Substitutions in a nanobody against a DUF192 domain-containing protein

A tryptophan on a loop is the most distinctive residue of the site on our target, a DUF192 domain-containing protein from Balneolaceae. Around it lie other loop residues, many of them polar or charged, along with a little helix and strand. The binder is a nanobody, with three binding loops, CDR1 to CDR3, on a supporting framework. Every structure and outcome here is computed, and none is measured.

Target sequence: MNIKNKIYMLRYSLLILSLLVAACNGKGNEQSEQSESRQLDYTATVTFLDSSEQEIVTVRSAIADDDNSRSEGLMNVQNMPEDAGMLFIFDDETPRSFWMANTPLSLDILFVNSEMEIVRIHRNTSPYSHENIVSETPAKYVVEVNAGFTLNHDIREGMMIEYSLDSPQ

Starting nanobody: EVQLQASGGGLVQAGGSLRLSCAASRSISDFLYSGWYRQAPGKQRELVASIFSDGTTNYPDSVKGRFAISRDNAENTVYLQMNSLKPEDTAVYYCNTVDRQMRLFWGQGTQVTVSS

The two are predicted to dock like this:
């Protein structure tokens, strides 16, 4: 096989590689460029306390404290670290309703009253569901974490939380 | 406080249509979510249609293609168009809404009865 035949075989190899790159590029990159994944700034710490008010576990939390951030929540968040979550802060204490619309993660959703007591937990919420997820009891805060978190750490209604706002960097 | 008034129920023959209305005491442009639910005797309440403030809608498979939810901001009303009705659609229908503070409000039910 002379040098010209090797060059032709290399050119065919490059075409095959081109086709693979184009196929991957055509699907993966276009979906990525349309912002299918959203990134969060984790600027708070939520601490879960047991019935003796001893620390069980902490999560790093994004903050939702205005109408826009609360309504967006974890919509379009494809990945959240196992030790992360979102803390919703409301101005008043009333019964709340949440949903999983545009929410690809399965979540545990905790409703918390103004005394920092967990009053309702909805575990393993269905991604993309439009069903109302309600507190029934008045809540001033909501904590959202990855599904399974509350079971894995034995977090139950009637337990307390604390939170602190860290300075964002 | 939001008051919701659901209406438009009644008796209809199978294959017929009804349009339900959910009139709100406040502008519906302030609502993030509106939904229609139904409850047949001895069954749990189930979602049949929802619409978000961005116009996105959702339906369970049991009614998809037959039911349509819509909004009219000028009339402060959310509608449920129900086509190709079946006896299985017989239920009390309820509307609800969620405002920007995530507060949930329910309307009273309206009876829909589909005769075979």
């Amino acid at each position: 096989m002379n040098i010209k035949n090797k060059i032709y075989m290399l050119r065919y190899s490059l075409l095959i590689l081109s086709l693979l790159v184009a196929a991957c590029n055509g699907k993966g990159n276009e979906q990525s460029e349309q912002s299918e994944s959203r990134q969060l700034d984790y600027t708070a710490t939520v601490t879960f306390l047991d019935s003796s008010e001893q620390e069980i576990v902490t999560v790093r939390s994004a903050i939702a404290d205005d109408d826009n951030s609360r309504s967006e929540g974890l919509m379009n968040v494809q990945n959240m670290p196992e030790d992360a979550g979102m803390l919703f802060i409301f101005d008043d204490e009333t019964p709340r309703s949440f949903w999983m619309a545009n929410t690809p993660l399965s979540l545990d959703i905790l409703f918390v009253n103004s005394e920092m007591e967990i009053v309702r937990i909805h575990r393993n919420t269905s991604p993309y569901s439009h069903e109302n997820i309600v507190s029934e009891t008045p809540a001033k805060y909501v904590v959202e974490v990855n599904a399974g978190f509350t079971l894995n750490h034995d977090i139950r209604e009637g337990m307390m939380i604390e939170y602190s706002l860290d300075s964002p960097q | 406080e939001v008051q919701l008034q659901a209406s438009g129920g009644g008796l209809v023959q199978a294959g017929g249509s009804l349009r339900l209305s959910c009139a709100a005491s406040r502008s519906i442009s302030d609502f993030l979510y509106s939904g229609w639910y139904r409850q047949a005797p001895g069954k749990q309440r189930e979602l049949v249609a929802s619409i978000f403030s961005d116009g996105t809608t959702n339906y369970p498979d049991s009614v998809k293609g037959r039911f349509a939810i819509s909004r009219d901001n000028a009339e402060n009303t959310v509608y449920l168009q129900m086509n190709s009705l079946k006896p299985e659609d017989t239920a009390v229908y309820y509307c609800n809404t969620v405002d920007r503070q995530m507060r949930l409000f329910w309307g009273q039910g309206t009876q829909v009865t589909v005769s075979s």

Residues are numbered sequentially along each chain, without an antibody numbering scheme, which makes that tryptophan the target's Trp99. Each step makes one or more substitutions in the running best, initially the starting nanobody, and is judged against it.

1. In CDR3, the binder's Gln101 makes a backbone hydrogen bond to the target's Arg96. What does Q101R do by placing a positive charge here? Predicted affinity is about the same, and the glutamine stays. The arginine keeps the backbone bond and forms a salt bridge with the target's Asp91, but it also comes close to the target's Arg70. Attraction to one and repulsion from the other may cancel.

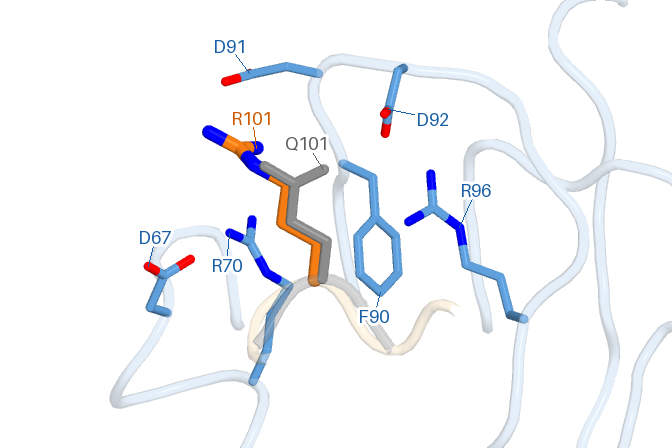
Q101R, with the old side chain in gray, the new one in orange, and target residues including Arg70, Asp91 and Arg96 in blue. Each close-up shows one of several predicted models, with close polar atoms joined by dashes; the discussion ignores those that don't recur across predictions.

2. The binder's Leu32, in CDR1, rests against the target's Ser71 and Trp99. How does the design fare with L32D, which trades a hydrophobic side chain for an acid? Predicted binding hardly changes, so the substitution is not kept. The aspartate still lies against Trp99 and now hydrogen bonds to Ser71. That bond perhaps just repays the cost of drawing a charged group partly out of water.

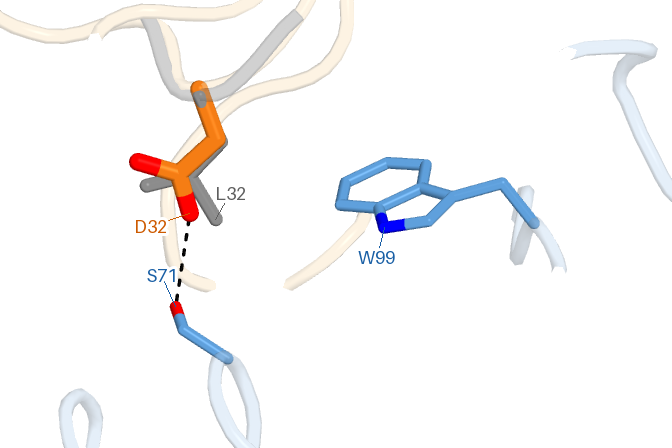
L32D beside the target's Ser71 and Trp99.

3. What about two CDR3 substitutions at once, Q101E/L104V, where Gln101 has its backbone bond to the target's Arg96 and Leu104 leans on the target's Ser97? Predicted affinity falls sharply, and both are discarded. The variant cannot be placed reliably on the target, so there are no new contacts to interpret. The added negative charge, the shorter branched side chain, or both could be responsible.

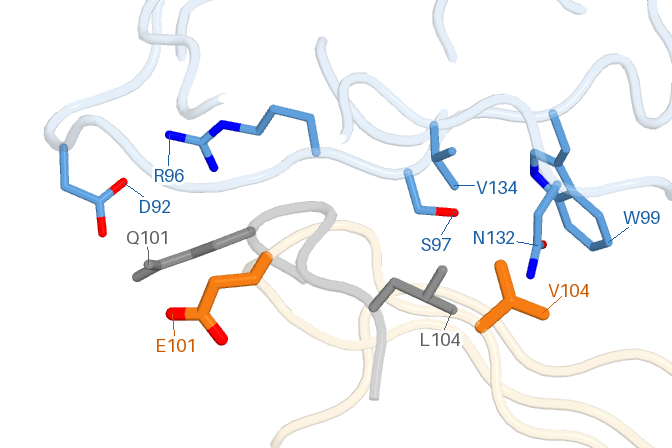
Q101E/L104V among target residues including Asp92, Arg96 and Ser97.

4. Suppose only the binder's Leu104 changes, at its contact with the target's Ser97. What follows from L104H? The variant is expected to be a much weaker binder, and the starting nanobody remains the running best. Again no trustworthy arrangement of the complex emerges. A flat, polar ring may fit poorly where the leucine sits, but there are no contacts to confirm this.

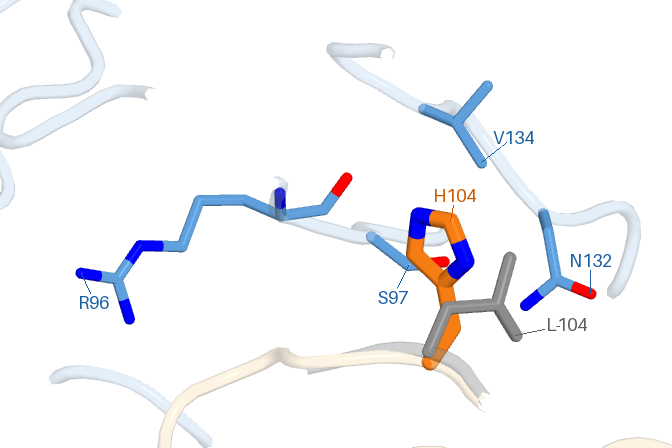
L104H, with the variant laid onto the earlier design's pose, near the target's Arg96, Ser97, Asn132 and Val134.

5. Over in CDR2, the binder's Ser50 only grazes the target's His130. What comes of giving it a longer, hydrophobic side chain with S50L? The two designs are about level by the score, and serine is retained. The leucine does settle against His130, but the binder's Leu32 and Met102 both lose their packing on the target's Trp99. A gain in one place seems to be offset by losses in another.

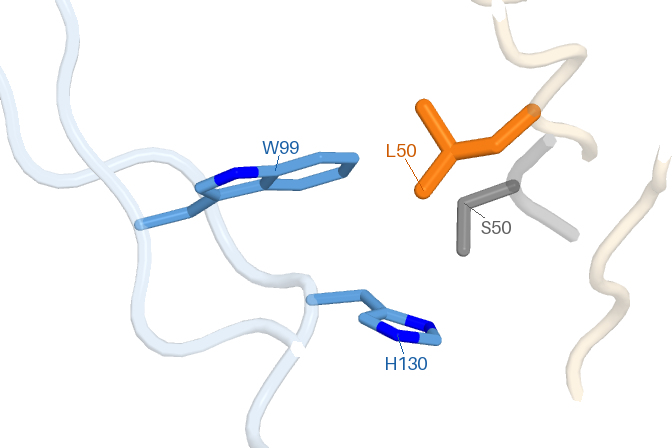
S50L with the target's Trp99 and His130.

6. The binder's Tyr33, in CDR1, lies against the target's Trp99 and Asn132. Does exchanging one aromatic residue for another, Y33W, make a difference? Predicted affinity rises, and this variant becomes the running best. The new tryptophan touches the same two residues, so no new partner explains the gain. Its broader, two-ring surface probably covers this patch more fully.

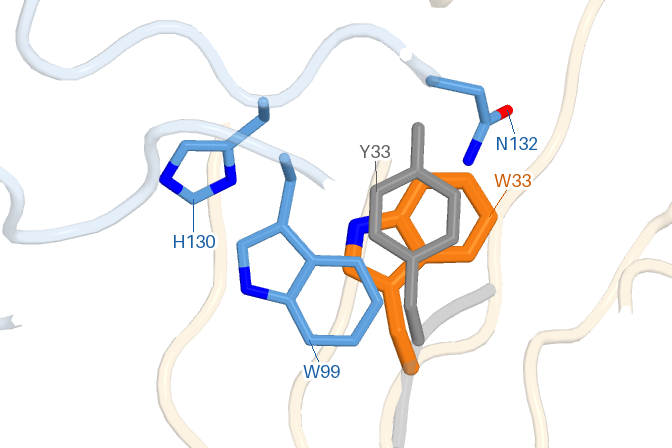
Y33W next to the target's Trp99, His130 and Asn132.

7. With the binder's Trp33 now against the target's Trp99 and Asn132, what happens under W33V, which keeps the position hydrophobic but makes it small? Predicted binding is weaker, so the tryptophan stays. Valine reaches Trp99 but no longer packs against Asn132, and the binder's Asn96 also loses its hydrogen bond to that asparagine. The position appears to need size and reach as well as hydrophobic character.

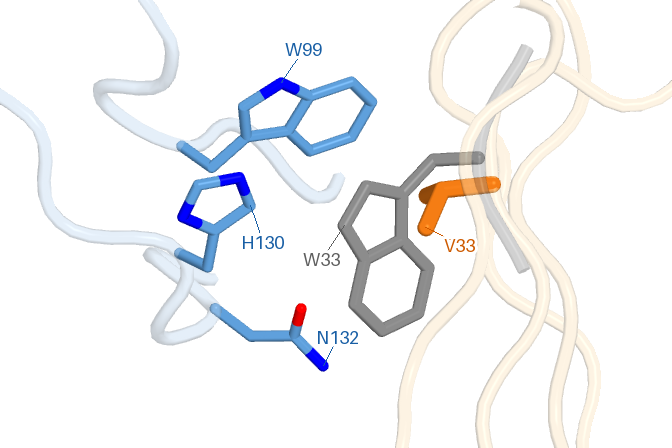
W33V shown with the target's Trp99, His130 and Asn132.

8. In CDR1, Leu32 touches the target's Ser71 and Trp99, while Trp33 touches its Trp99 and Asn132. Where does L32G/W33F leave the design? It is inferior by the score, and neither substitution is carried forward. Phenylalanine keeps both of the tryptophan's partners, but glycine scarcely meets Trp99. Elsewhere the binder's Asn58, Asn96 and Met102 lose their contacts with the target's His130, Asn132 and Arg70, respectively. Less bulk and a more flexible loop may loosen the fit, though the two substitutions cannot be judged separately.

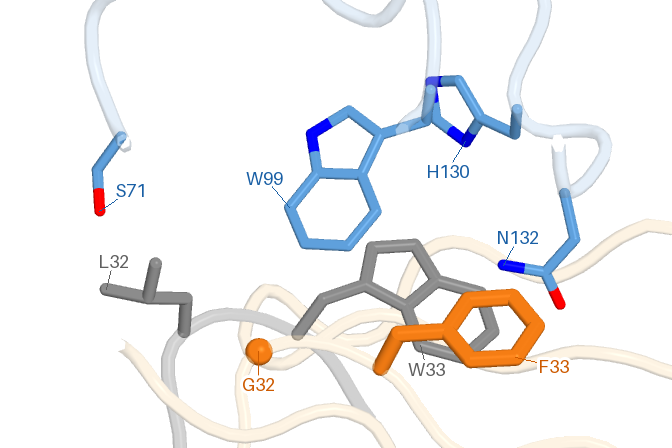
L32G/W33F with the target's Ser71, Trp99, His130 and Asn132.

9. The binder has one leucine, Leu32, on the target's Ser71 and Trp99, and another, Leu104, on its Ser97. What if both turn polar, as in L32S/L104D? Predicted affinity falls, and the running best is unchanged. The serine only brushes Trp99, while the aspartate sits against the target's Pro95 and Ser97. The binder's Arg100 also comes away from the target's Asp67, and its Met102 from the target's Arg70. Lost packing is a plausible cause, but it cannot be assigned to either substitution alone.

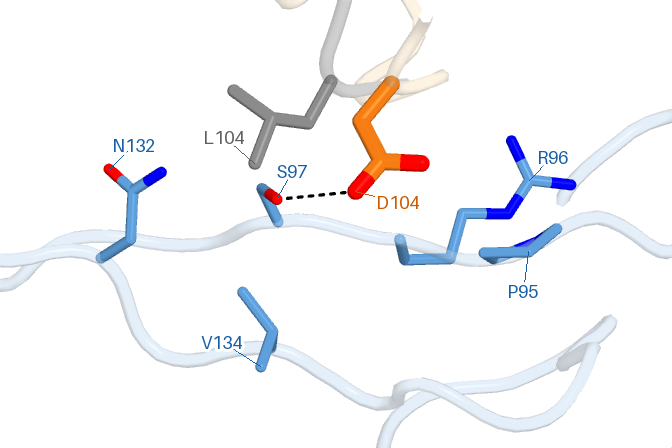
L104D near target residues including Pro95, Arg96 and Ser97.

10. In CDR3, the binder's Val98 is in contact with the target's Ser97 and Trp99. How is an acid received here, through V98E? Predicted binding is far weaker, and valine is kept. The variant has no dependable pose from which to read contacts. One reasonable inference is that a longer, charged side chain is costly to bury in a space that suits a compact hydrophobic one.

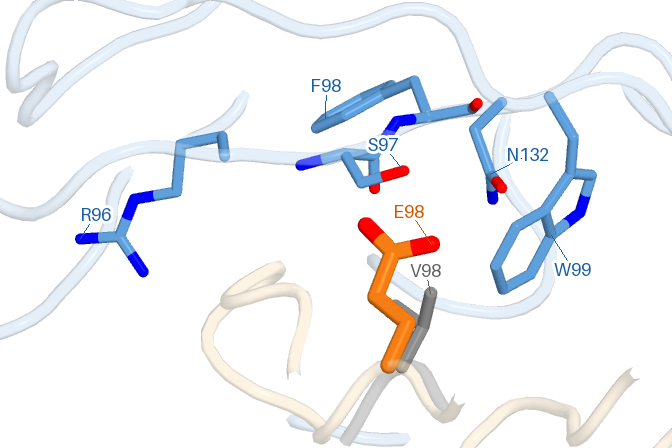
V98E, with the variant laid onto the earlier design's pose, among target residues including Ser97, Phe98 and Trp99.

11. The binder's Asn58, in CDR2, meets the target's His130, and Leu104 still rests on the target's Ser97. What should we expect from N58Y/L104P? This design is superior by the score, and both substitutions join Trp33 in the running best. The tyrosine lies against His130, which the binder's Phe52 gives up, and the proline contacts the target's Arg96 as well as Ser97. The binder's Gln101 gains hydrogen bonds to the side chain and backbone of the target's Asp91. Proline may hold CDR3 in a helpful shape, and tyrosine may offer His130 a broader face, but this step cannot divide the credit.

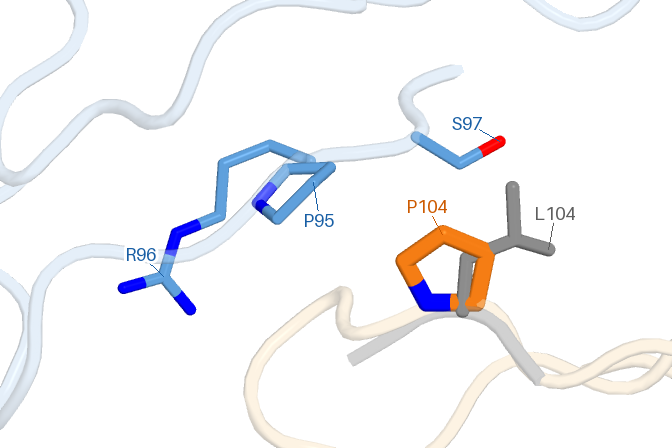
L104P, with the old binder laid onto the new pose, beside the target's Pro95, Arg96 and Ser97.

12. The binder's Arg100, in CDR3, packs against Asp67 in a helix of the target. What is the effect of R100F, which replaces a positive side chain beside this acid with an aromatic one? The variant is expected to be a stronger binder and takes over as the running best. Phenylalanine packs against the same aspartate, while the binder's Met102 loses its contact with the target's Trp99, so the contacts do not explain the gain. The arginine shows no salt bridge to begin with, and a less flexible, uncharged side chain may provide the packing at lower cost.

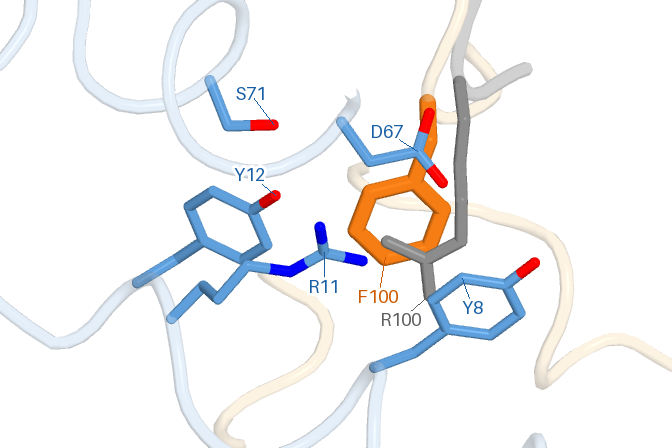
R100F with the target's Asp67 and Ser71, along with its Tyr8, Arg11 and Tyr12.

13. In this running best, the binder's Pro104 lies along the target's Pro95, Arg96 and Ser97. What happens when P104L restores the original leucine? Predicted affinity falls, so proline stays. The leucine touches the target's Ser97 and Val134, and the binder gains contacts from Trp33 to the target's Asn132 and from Tyr37 to its Glu131 and Asn132. However, the binder's Gln101 loses both its packing and its hydrogen bonds with the target's Asp91. This step isolates the proline's benefit and supports the idea that it positions CDR3 for those bonds.

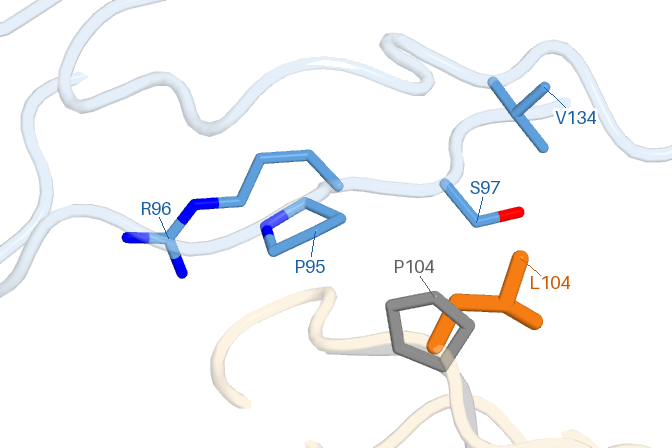
P104L alongside the target's Pro95, Arg96, Ser97 and Val134.

14. The binder's Asp30, in CDR1, has no lasting contact with the target. Does making it hydrophobic, with D30L, change anything? Predicted binding is essentially unchanged, and the aspartate is retained. The binder's placement shifts, yet the leucine finds no consistent partner either. This position probably lies outside the working interface.

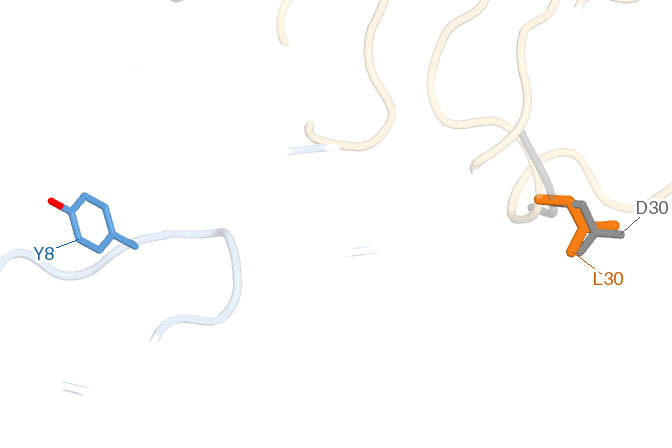
D30L shown with the target's Tyr8.

15. In CDR3, the binder's Arg103 forms a salt bridge with the target's Asp92 and leans on its Thr94, while sitting near the like charge of its Arg96. How does the balance come out with the neutral side chain of R103N? Predicted affinity falls steeply, and arginine remains. The asparagine hydrogen bonds to Thr94 and Arg96, but the salt bridge is gone and the binder's Val98 no longer packs against the target's Trp99. Those losses apparently outweigh both the new bonds and any relief from repulsion.

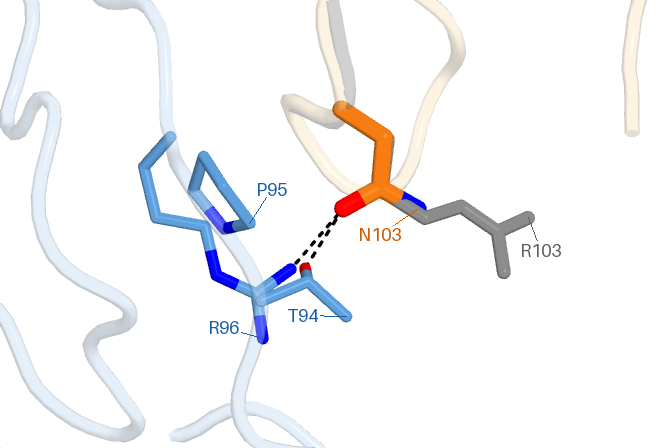
R103N, with the old binder laid onto the new pose, near the target's Thr94, Pro95 and Arg96.

The best design overall carries Y33W/N58Y/R100F/L104P. It is expected to be a much stronger binder than the starting nanobody, and its interface is predicted with moderate confidence.

Final nanobody: EVQLQASGGGLVQAGGSLRLSCAASRSISDFLWSGWYRQAPGKQRELVASIFSDGTTYYPDSVKGRFAISRDNAENTVYLQMNSLKPEDTAVYYCNTVDFQMRPFWGQGTQVTVSS

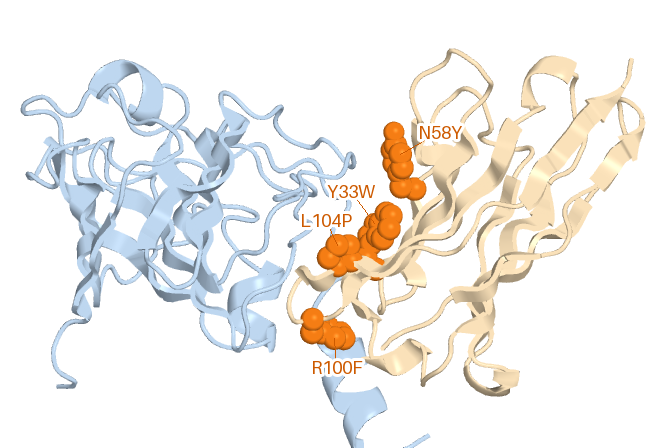
The whole final complex, with the target in pale blue, the binder in pale orange and the side chains that differ from the start as orange spheres.

What, then, does this target want from a binder? Around the target's Trp99, the predictions favor a large aromatic at binder position 33, with tryptophan the best of those tried, and a compact hydrophobic residue such as valine at 98. Along the target's loop from Asp91 to Ser97, they favor a binder with proline at 104, arginine at 103 to pair with the target's Asp92, and Gln101 placed to hydrogen bond with the target's Asp91. Phenylalanine is preferred to arginine at binder position 100, and tyrosine at 58 fits against the target's His130, although its own contribution is untested. The binder's Met102, which packs against the target's Arg70, Phe90 and Phe98, and its Tyr37 and Asn96, which hydrogen bond to the target's Asn132, also belong to the modelled interface but are never varied.

The predictions disfavor valine at binder position 33, glutamate at 98, asparagine at 103 and histidine at 104, as well as the combinations Q101E/L104V, L32G/W33F and L32S/L104D. They are indifferent to the single substitutions tried at 30, 32, 50 and 101, even where these add a contact, so a new contact is best weighed against whatever it disturbs.